Q: The target is the molybdopterin synthase sulfur carrier subunit from Bacteria candidate phyla, and its sequence, possibly one domain of the protein, is MSSAVCGGGRRARVTRVVFLIPSPLRPLAGGRSRLDVEVAKSPLRLGEALDAMWARYPALCDRVLPELGDHRPHVNVFVGPESCRWSGGLATPVPDGAEVAILPAVSGGSR
The starting binder, the first incumbent, is PSLKELKELFTALQKMKDSFDKKLFMLKFAGTAKSKIEYAKLMKEKNKFLIVYDAVKREVESN

Here is the predicted structure of the unmutated complex.
Amino acid sequence: MSSAVCGGGRRARVTRVVFLIPSPLRPLAGGRSRLDVEVAKSPLRLGEALDAMWARYPALCDRVLPELGDHRPHVNVFVGPESCRWSGGLATPVPDGAEVAILPAVSGGSR
Amino acid sequence: PSLKELKELFTALQKMKDSFDKKLFMLKFAGTAKSKIEYAKLMKEKNKFLIVYDAVKREVESN
């Protein structure tokens, strides 16, 4: 008895991420409020997702990256419902189809 | 309360503030007439919350 040989390749894993861009940053994102980015990596971490976004929209990098790397960010990044600061920062897992919202963390007039 | 307990409270308040901010962001993102009304209501609630948040933050920072 012999079994048929199956060509068992793993399919490429893609993580799909939607970045939600606040109004002031949209000119740097081609005017879009939602950026759909596919990354050929699974599992995906937030830092890797951000790297992929910045590769496509480098001007956003100048606005977002220094504020994330400073540990006193003016930007609060959410993966789904939770700020990444409570889930591992740039190591936060990003599930397929996740929405990643880039929020201003500080408002000078908010009291 | 001990400094430890105060810091734990502040962490909880930071998570609540993040929740307010995410909801406000999504309402602003929607940009409809209904979402603008909801934004104003939620902002009013956030401002009341911020009175407590700022007081606890100050106590943590002064120790």
Nothing here has been tested at the bench: the structures are computed, and so is every effect on binding. The first candidate carries one substitution, lysine 22 to histidine. Lys22, on the binder's first helix, touches the target's Phe78 and Ala101 and hydrogen-bonds to the backbone of its Gly80. Could histidine give the binder a tighter predicted hold on the target?

A: Yes, a tighter predicted hold, so His22 is carried forward. It keeps the Phe78 contact and the hydrogen bond to Gly80's backbone, and trades Ala101 for Pro81. An aromatic ring probably suits Phe78 and Pro81 better than lysine's charged chain.

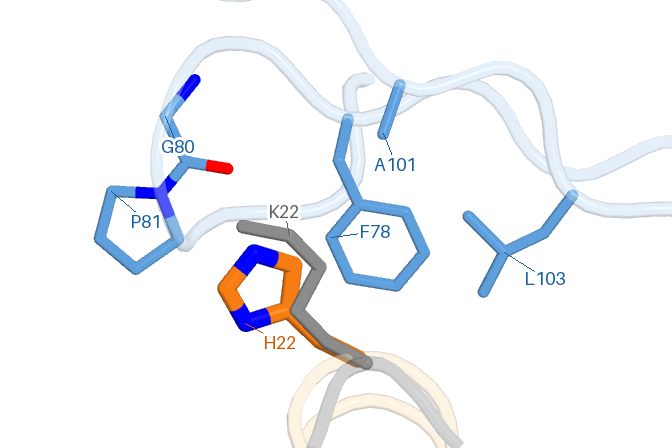
Lysine 22 to histidine, with the old side chain in gray, the new one in orange and the target's Phe78, Gly80, Pro81, Ala101 and Leu103 in blue. Dashes in these pictures mark polar contacts in a single prediction; a bond that most other predictions lack is treated as absent in the text.

Q: Two substitutions come together: phenylalanine 25 to isoleucine and phenylalanine 29 to tyrosine, both on helix 1. Phe25 lies against the target's Leu20, Pro22, Ala101 and Leu103; Phe29 meets Leu20, Ser33 and Arg34. Classify the predicted effect on binding as increased, decreased or unchanged.

A: Decreased, by a large margin in the prediction; the incumbent stays. The model cannot place this candidate reliably, so there are no new contacts to read. Isoleucine's smaller, non-aromatic side chain may fill the greasy site around Phe25 poorly, but the pair cannot be separated here.

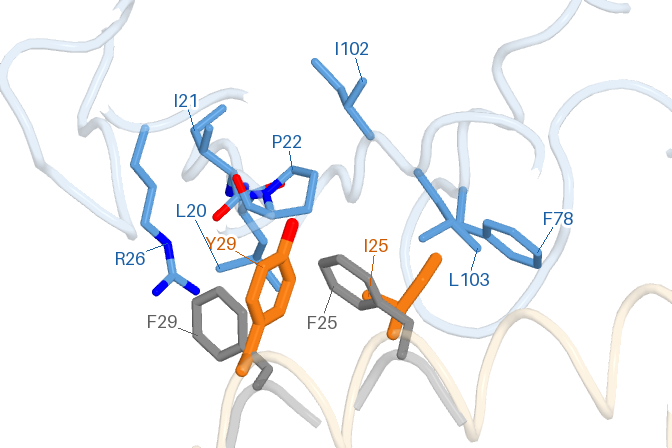
Phenylalanine 25 to isoleucine and phenylalanine 29 to tyrosine, near the target's Leu20, Ile21, Pro22, Arg26, Phe78, Ile102 and Leu103.

Q: Now lysine 15 to valine, with histidine 22 to methionine. Lys15 rests on the target's Trp86; His22 has the Phe78, Pro81 and Gly80 contacts already described. Does predicted binding survive intact?

A: No, it weakens greatly in the model, and the incumbent stands. Val15 still reaches Trp86. Met22 keeps Phe78 and regains Ala101, but loses Pro81 and the hydrogen bond to Gly80. Losing a positive charge at 15 and a ring at 22 could both hurt; their shares are unknown.

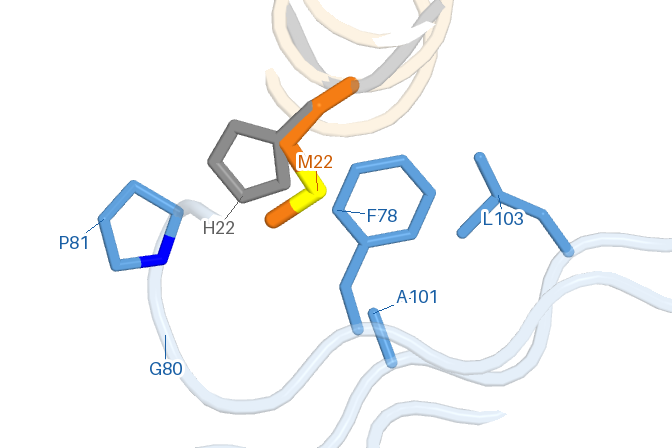
Histidine 22 to methionine, beside the target's Phe78, Gly80, Pro81, Ala101 and Leu103.

Q: The next candidate changes threonine 11 to valine and phenylalanine 25 to leucine. Thr11, near the start of helix 1, touches the target's Trp86, while Phe25 sits among Leu20, Pro22, Ala101 and Leu103. Could the pair tighten the predicted hold?

A: No, a much looser hold is predicted, and neither substitution is kept. Val11 still touches Trp86, but Leu25 keeps only Leu103 of Phe25's four partners. Phe29 gains a contact with the target's Ile21, evidently not enough to compensate. Leucine is probably too small to cover what phenylalanine covered.

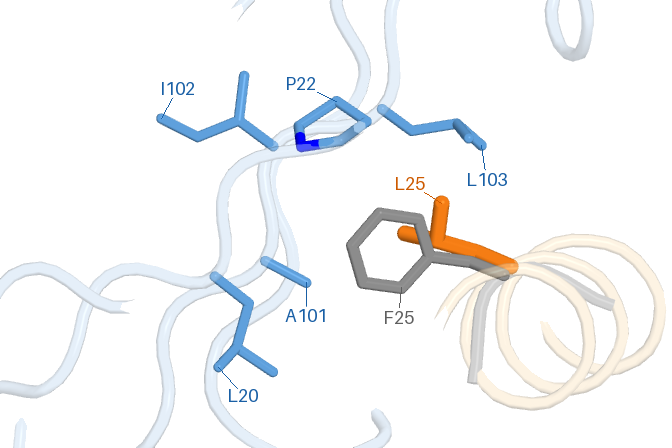
Phenylalanine 25 to leucine, with the target's Leu20, Pro22, Ala101, Ile102 and Leu103.

Q: Take phenylalanine 29 to leucine together with lysine 46 to histidine. Phe29 contacts the target's Leu20, Ser33 and Arg34; Lys46, on the second helix, has no steady target contact. Classify the predicted effect on binding.

A: Unchanged, or close to it, by prediction; the incumbent stays. Leu29 holds on to Leu20 but drops Ser33 and Arg34, and His46 still touches nothing steadily. Position 29 apparently tolerates a smaller greasy side chain without an aromatic ring.

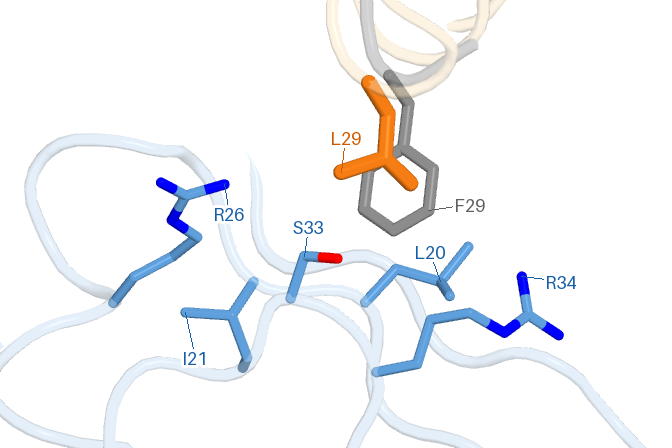
Phenylalanine 29 to leucine, near the target's Leu20, Ile21, Arg26, Ser33 and Arg34.

Q: One substitution this time: methionine 43 to glutamine. Met43 is on helix 2, without a steady contact to the target. Does predicted binding survive it intact?

A: Yes, about intact in the model, though with no gain, so Met43 remains. Gln43 makes no steady contact either, which fits a position that has little direct say in binding.

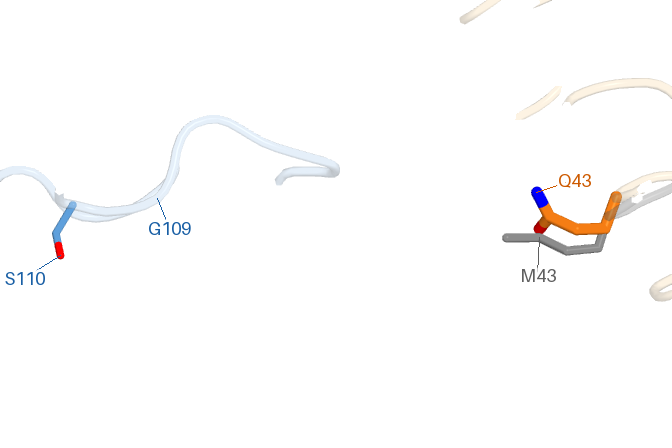
Methionine 43 to glutamine, with the target's Gly109 and Ser110.

Q: Lysine 15 to arginine now joins phenylalanine 29 to tyrosine. Lys15 lies on the target's Trp86, and Phe29 on Leu20, Ser33 and Arg34. Could this candidate have a tighter predicted hold?

A: No, the predicted hold is looser, and the incumbent stays. Yet Arg15 keeps Trp86 and adds a salt bridge to the target's Glu82, while Tyr29 keeps Leu20 and Ser33, hydrogen-bonds to Ser33's backbone and loses Arg34. The added polar contacts don't explain the decline; perhaps tyrosine's hydroxyl is costly to bury in this spot.

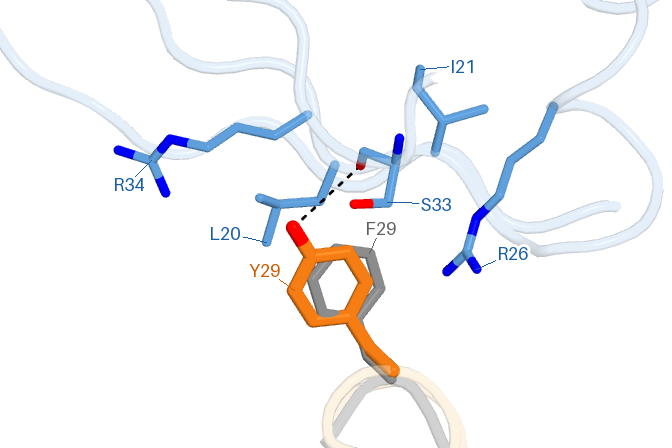
Phenylalanine 29 to tyrosine, beside the target's Leu20, Ile21, Arg26, Ser33 and Arg34.

Q: Lysine 15 to glutamate comes with phenylalanine 25 to leucine. The old residues are the lysine on the target's Trp86 and the phenylalanine among Leu20, Pro22, Ala101 and Leu103. How would you classify the predicted effect?

A: Decreased, and strongly, according to the model; both old residues stay. No reliable placement emerges, so new contacts can't be described. Glutamate reverses the charge at 15, close to the target's Glu82, and leucine shrinks the side chain at 25. Either could contribute.

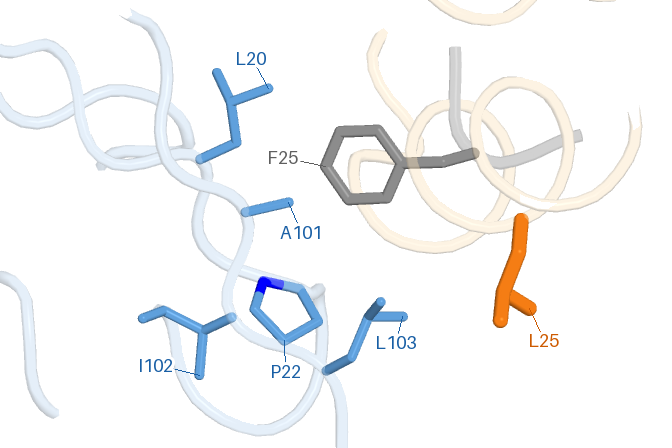
Phenylalanine 25 to leucine, this time alongside lysine 15 to glutamate, with the target's Leu20, Pro22, Ala101, Ile102 and Leu103.

Q: Consider aspartate 18 to serine with histidine 22 to glutamate. Asp18, mid-helix 1, forms a salt bridge with the target's Arg85, hydrogen-bonds to Asn76 and Trp86, and touches Phe78 and Ser83. His22 contacts Phe78 and Pro81 and hydrogen-bonds to Gly80's backbone. Does predicted binding come through intact?

A: No, it is expected to weaken severely, and the incumbent is unchanged. The pose is again too uncertain to read. Serine has no charge to pair with Arg85, and glutamate puts a negative charge where a ring had sat on greasy residues; the two effects can't be told apart.

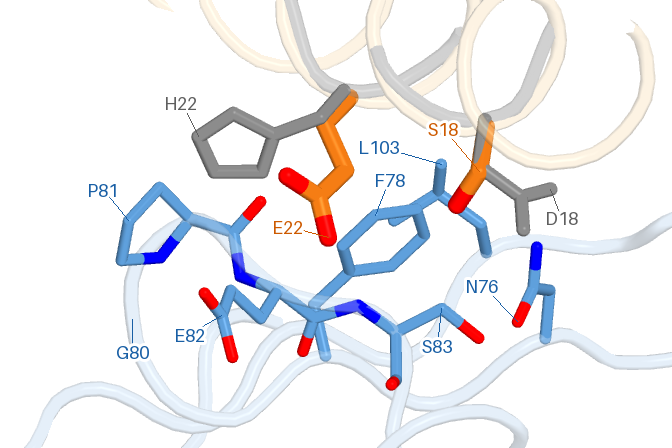
Aspartate 18 to serine and histidine 22 to glutamate, laid onto the earlier design's pose, with the target's Asn76, Phe78, Gly80, Pro81, Glu82, Ser83 and Leu103.

Q: Another pair: lysine 15 to arginine and phenylalanine 25 to asparagine. Lys15 touches the target's Trp86; Phe25 touches Leu20, Pro22, Ala101 and Leu103. Could it improve the predicted hold?

A: No, a far looser hold is predicted, and nothing is carried forward. The model offers no dependable pose. Asparagine is small and polar, a likely mismatch for Phe25's mostly greasy neighbours, though arginine came along too.

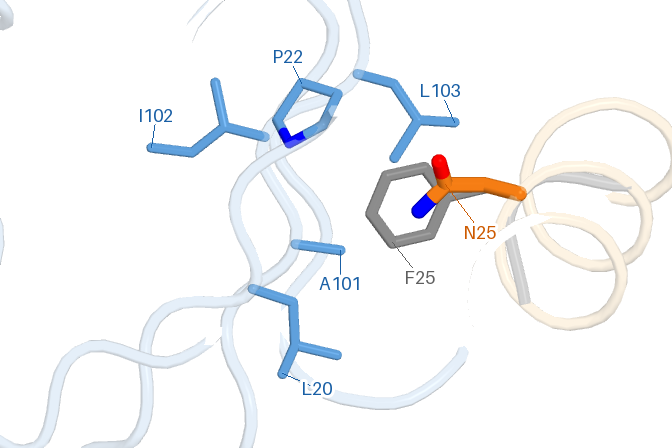
Phenylalanine 25 to asparagine, laid onto the earlier design's pose, with the target's Leu20, Pro22, Ala101, Ile102 and Leu103.

Q: Aspartate 18 to tyrosine is paired with methionine 43 to leucine. Asp18 has its salt bridge to the target's Arg85, its hydrogen bonds to Asn76 and Trp86, and contacts with Phe78 and Ser83; Met43 has no steady contact. What is the predicted effect on binding?

A: Decreased, by prediction, so Asp18 and Met43 stay. Tyr18 touches Asn76, Phe78, Ser83, Arg85 and Trp86 and hydrogen-bonds to Arg85, but the binder's Thr11 loses Trp86. Leu43 still has no steady contact. A neutral tyrosine can't replace aspartate's charge pairing with Arg85, which may matter more than extra surface.

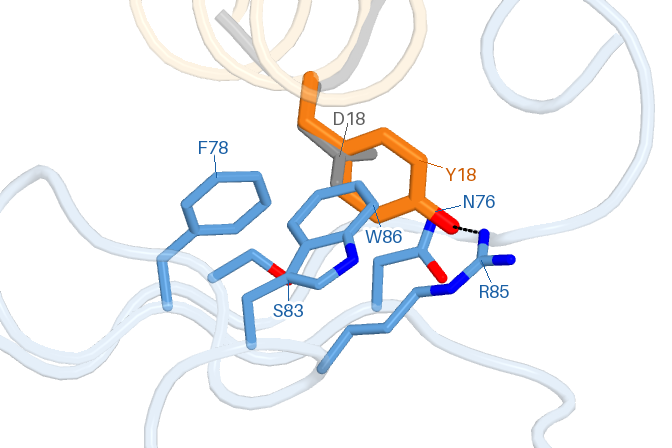
Aspartate 18 to tyrosine, near the target's Asn76, Phe78, Ser83, Arg85 and Trp86.

Q: On helix 2, glutamate 38 becomes alanine and methionine 43 becomes glutamine. Neither old residue has a steady target contact. Does predicted binding stay intact?

A: Yes, roughly intact in the model, and the incumbent is kept. Ala38 and Gln43 make no steady contacts either, so little change at the interface is to be expected.

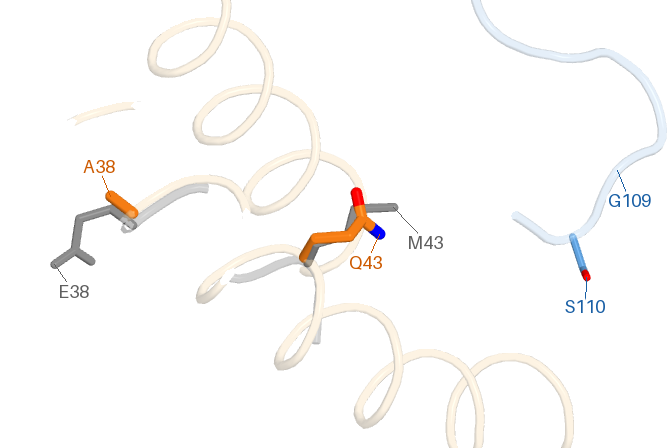
Glutamate 38 to alanine and methionine 43 to glutamine, with the target's Gly109 and Ser110.

Q: Methionine 26 to phenylalanine stands alone. Met26, on helix 1, touches the target's Leu20. Might the larger side chain tighten the predicted hold?

A: No, the hold is predicted to be much looser, and Met26 stays. Phe26 still touches Leu20, so the contacts don't explain the size of the loss. A bulkier, stiffer side chain may simply fit badly.

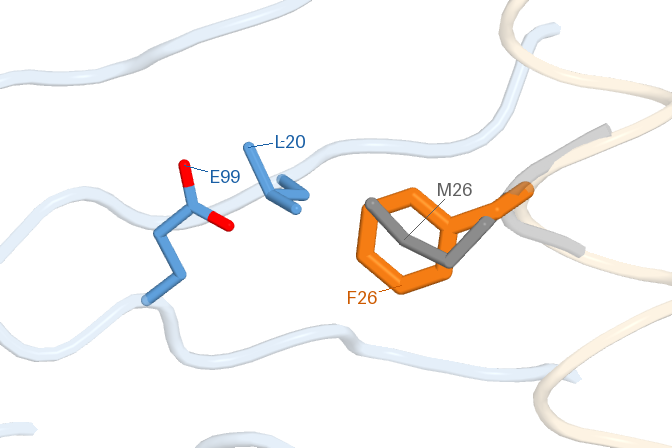
Methionine 26 to phenylalanine, with the target's Leu20 and Glu99.

Q: Phenylalanine 29 to tryptophan is also a single substitution. Phe29 touches the target's Leu20, Ser33 and Arg34. Would predicted binding increase, decrease or stay unchanged?

A: Decrease, in the model's view, and Phe29 remains. Trp29 keeps all three contacts and adds Ile21; its side chain hydrogen-bonds to Ser33's backbone, and its own backbone hydrogen-bonds to Arg26. More contacts but weaker predicted binding: the list doesn't say why, though tryptophan's bulk is a plausible cost.

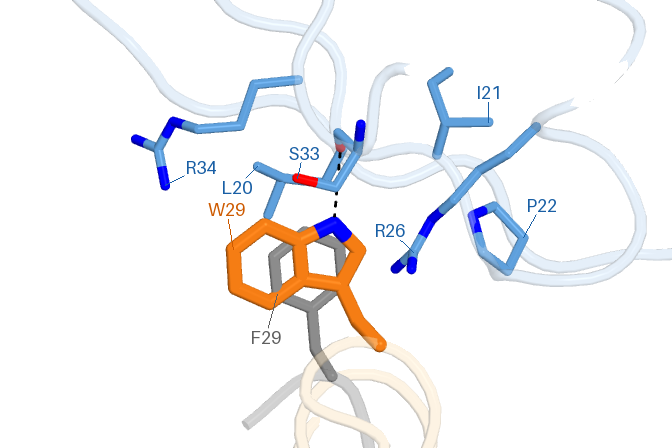
Phenylalanine 29 to tryptophan, beside the target's Leu20, Ile21, Pro22, Arg26, Ser33 and Arg34.

Q: Histidine 22 to tyrosine arrives with phenylalanine 29 to methionine. His22 contacts the target's Phe78 and Pro81 and hydrogen-bonds to Gly80's backbone; Phe29 contacts Leu20, Ser33 and Arg34. Does predicted binding survive intact?

A: Yes, and it is predicted to improve; Tyr22 and Met29 both join the incumbent. Tyr22 touches Phe78, Gly80 and Pro81 without the hydrogen bond, while Met29 keeps Leu20 and Ser33 but not Arg34. A larger ring at 22 may cover more of the greasy surface, but the gain belongs to the pair.

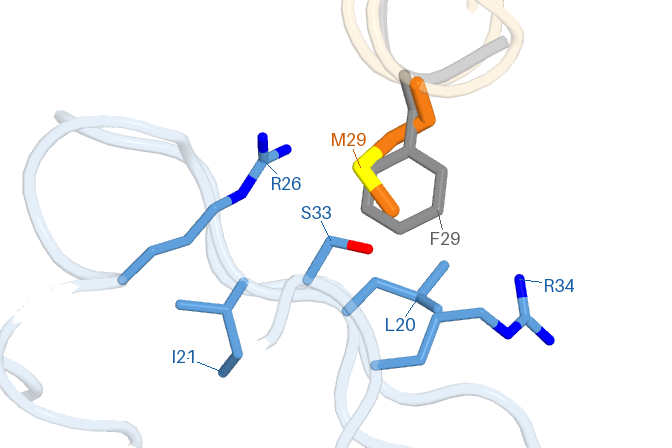
Phenylalanine 29 to methionine, with the target's Leu20, Ile21, Arg26, Ser33 and Arg34.

Q: Tyrosine 39 to histidine and methionine 43 to glutamine are both on helix 2, where neither old residue has a steady target contact. Could they strengthen the predicted hold?

A: No, the predicted hold stays similar, and the incumbent stands. His39 and Gln43 remain without steady contacts, consistent with positions away from the working surface.

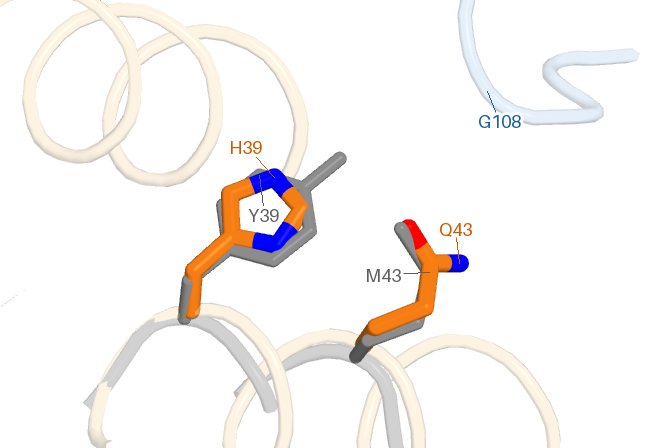
Tyrosine 39 to histidine and methionine 43 to glutamine, with the target's Gly108.

Q: Aspartate 18 to isoleucine is tried by itself. The aspartate still pairs with the target's Arg85, hydrogen-bonds to Asn76 and Trp86, and touches Phe78 and Ser83. How is predicted binding affected?

A: Decreased, by a wide predicted margin, so Asp18 stays. Ile18 touches Phe78 and Trp86 but has neither the salt bridge nor the hydrogen bonds. With no other substitution present, the loss belongs to this one, probably because a greasy side chain can't answer Arg85's charge.

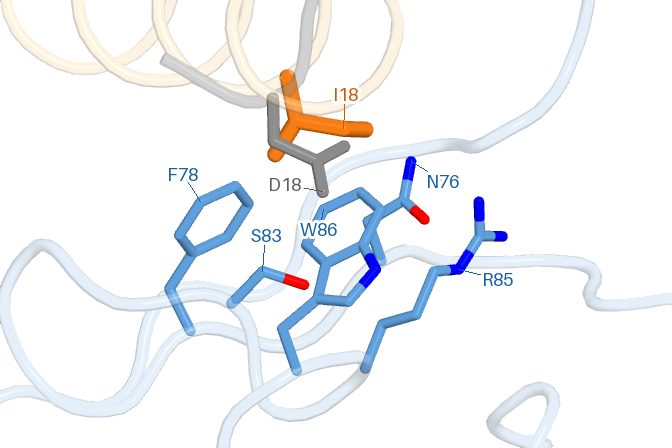
Aspartate 18 to isoleucine, near the target's Asn76, Phe78, Ser83, Arg85 and Trp86.

Q: Glutamine 14 to leucine is combined with glutamate 61 to aspartate. Gln14, on helix 1, touches the target's Trp86; Glu61, on helix 2, has no steady contact. Is predicted binding kept intact?

A: Yes, and it is expected to improve, so Leu14 and Asp61 are carried forward. Leu14 keeps Trp86 and adds Arg85, while Asp61 still touches nothing steadily. A greasy side chain probably suits Trp86's broad ring better, making leucine the likelier source of the gain, though it wasn't tested alone.

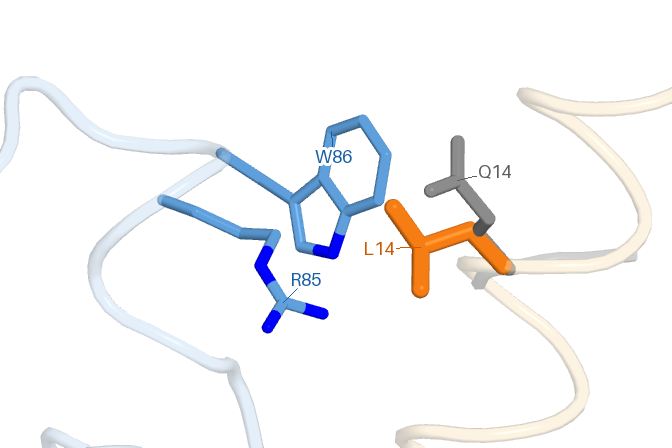
Glutamine 14 to leucine, with the target's Arg85 and Trp86.

Q: Lysine 15 to arginine is now joined by tyrosine 22 to phenylalanine. Lys15 touches the target's Trp86; Tyr22 touches Phe78, Gly80 and Pro81. Could the predicted hold become tighter?

A: No, it stays about the same by prediction, and the incumbent is retained. Arg15 keeps Trp86 and gains the salt bridge to Glu82; Phe22 keeps all three of Tyr22's contacts. The ring seems to matter more at 22 than the hydroxyl.

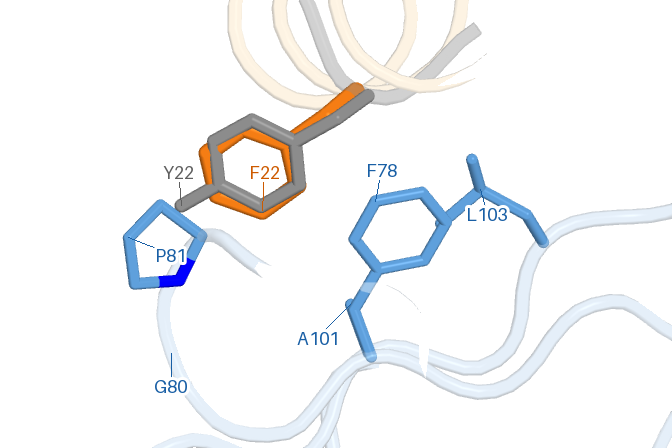
Tyrosine 22 to phenylalanine, with the target's Phe78, Gly80, Pro81, Ala101 and Leu103.

Q: Which design is the overall best, and how does it compare with the start?

A: It is the incumbent with Leu14, Tyr22, Met29 and Asp61, predicted to bind far better than the start: PSLKELKELFTALLKMKDSFDYKLFMLKMAGTAKSKIEYAKLMKEKNKFLIVYDAVKREVDSN

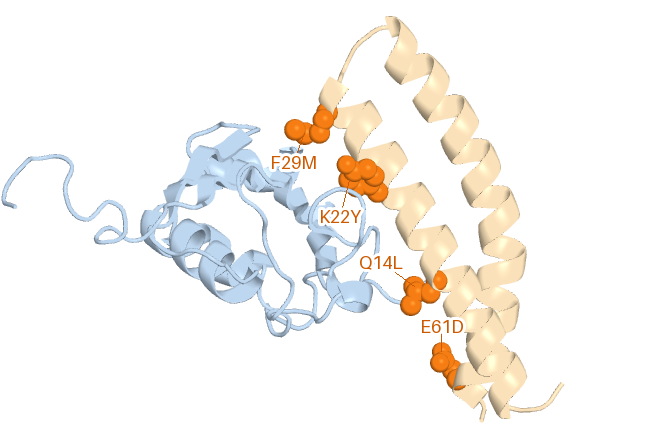
The whole final complex, with the target in pale blue, the binder in pale orange and the side chains that differ from the start as orange spheres.

Q: What does this target want from a binder?

A: The predictions favor one helix carrying the interface. At 25, keep phenylalanine against Leu20, Pro22, Ala101 and Leu103: isoleucine, leucine and asparagine all accompany large predicted losses, though never alone. At 18, keep aspartate for Arg85, Asn76 and Trp86; isoleucine alone is costly, and the candidates with serine or tyrosine also fare worse.

At 22, favor an aromatic side chain over Phe78 and Pro81. Histidine improves on lysine by itself, and tyrosine and phenylalanine look similar; avoid glutamate and probably methionine, both seen only in pairs. At 14, leucine looks good against Trp86. At 15, keep a positive charge: arginine brings no clear gain over lysine, and the candidates with valine or glutamate do badly.

At 26, keep methionine and avoid phenylalanine. At 29, a flexible, greasy side chain such as methionine or leucine seems sufficient; tryptophan is worse alone, and tyrosine appears only in weaker pairs. Threonine 11 touches Trp86, but its own importance remains unresolved. On helix 2, the changes tried at 38, 39, 43 and 46 promise little, since none of those residues steadily touches the target.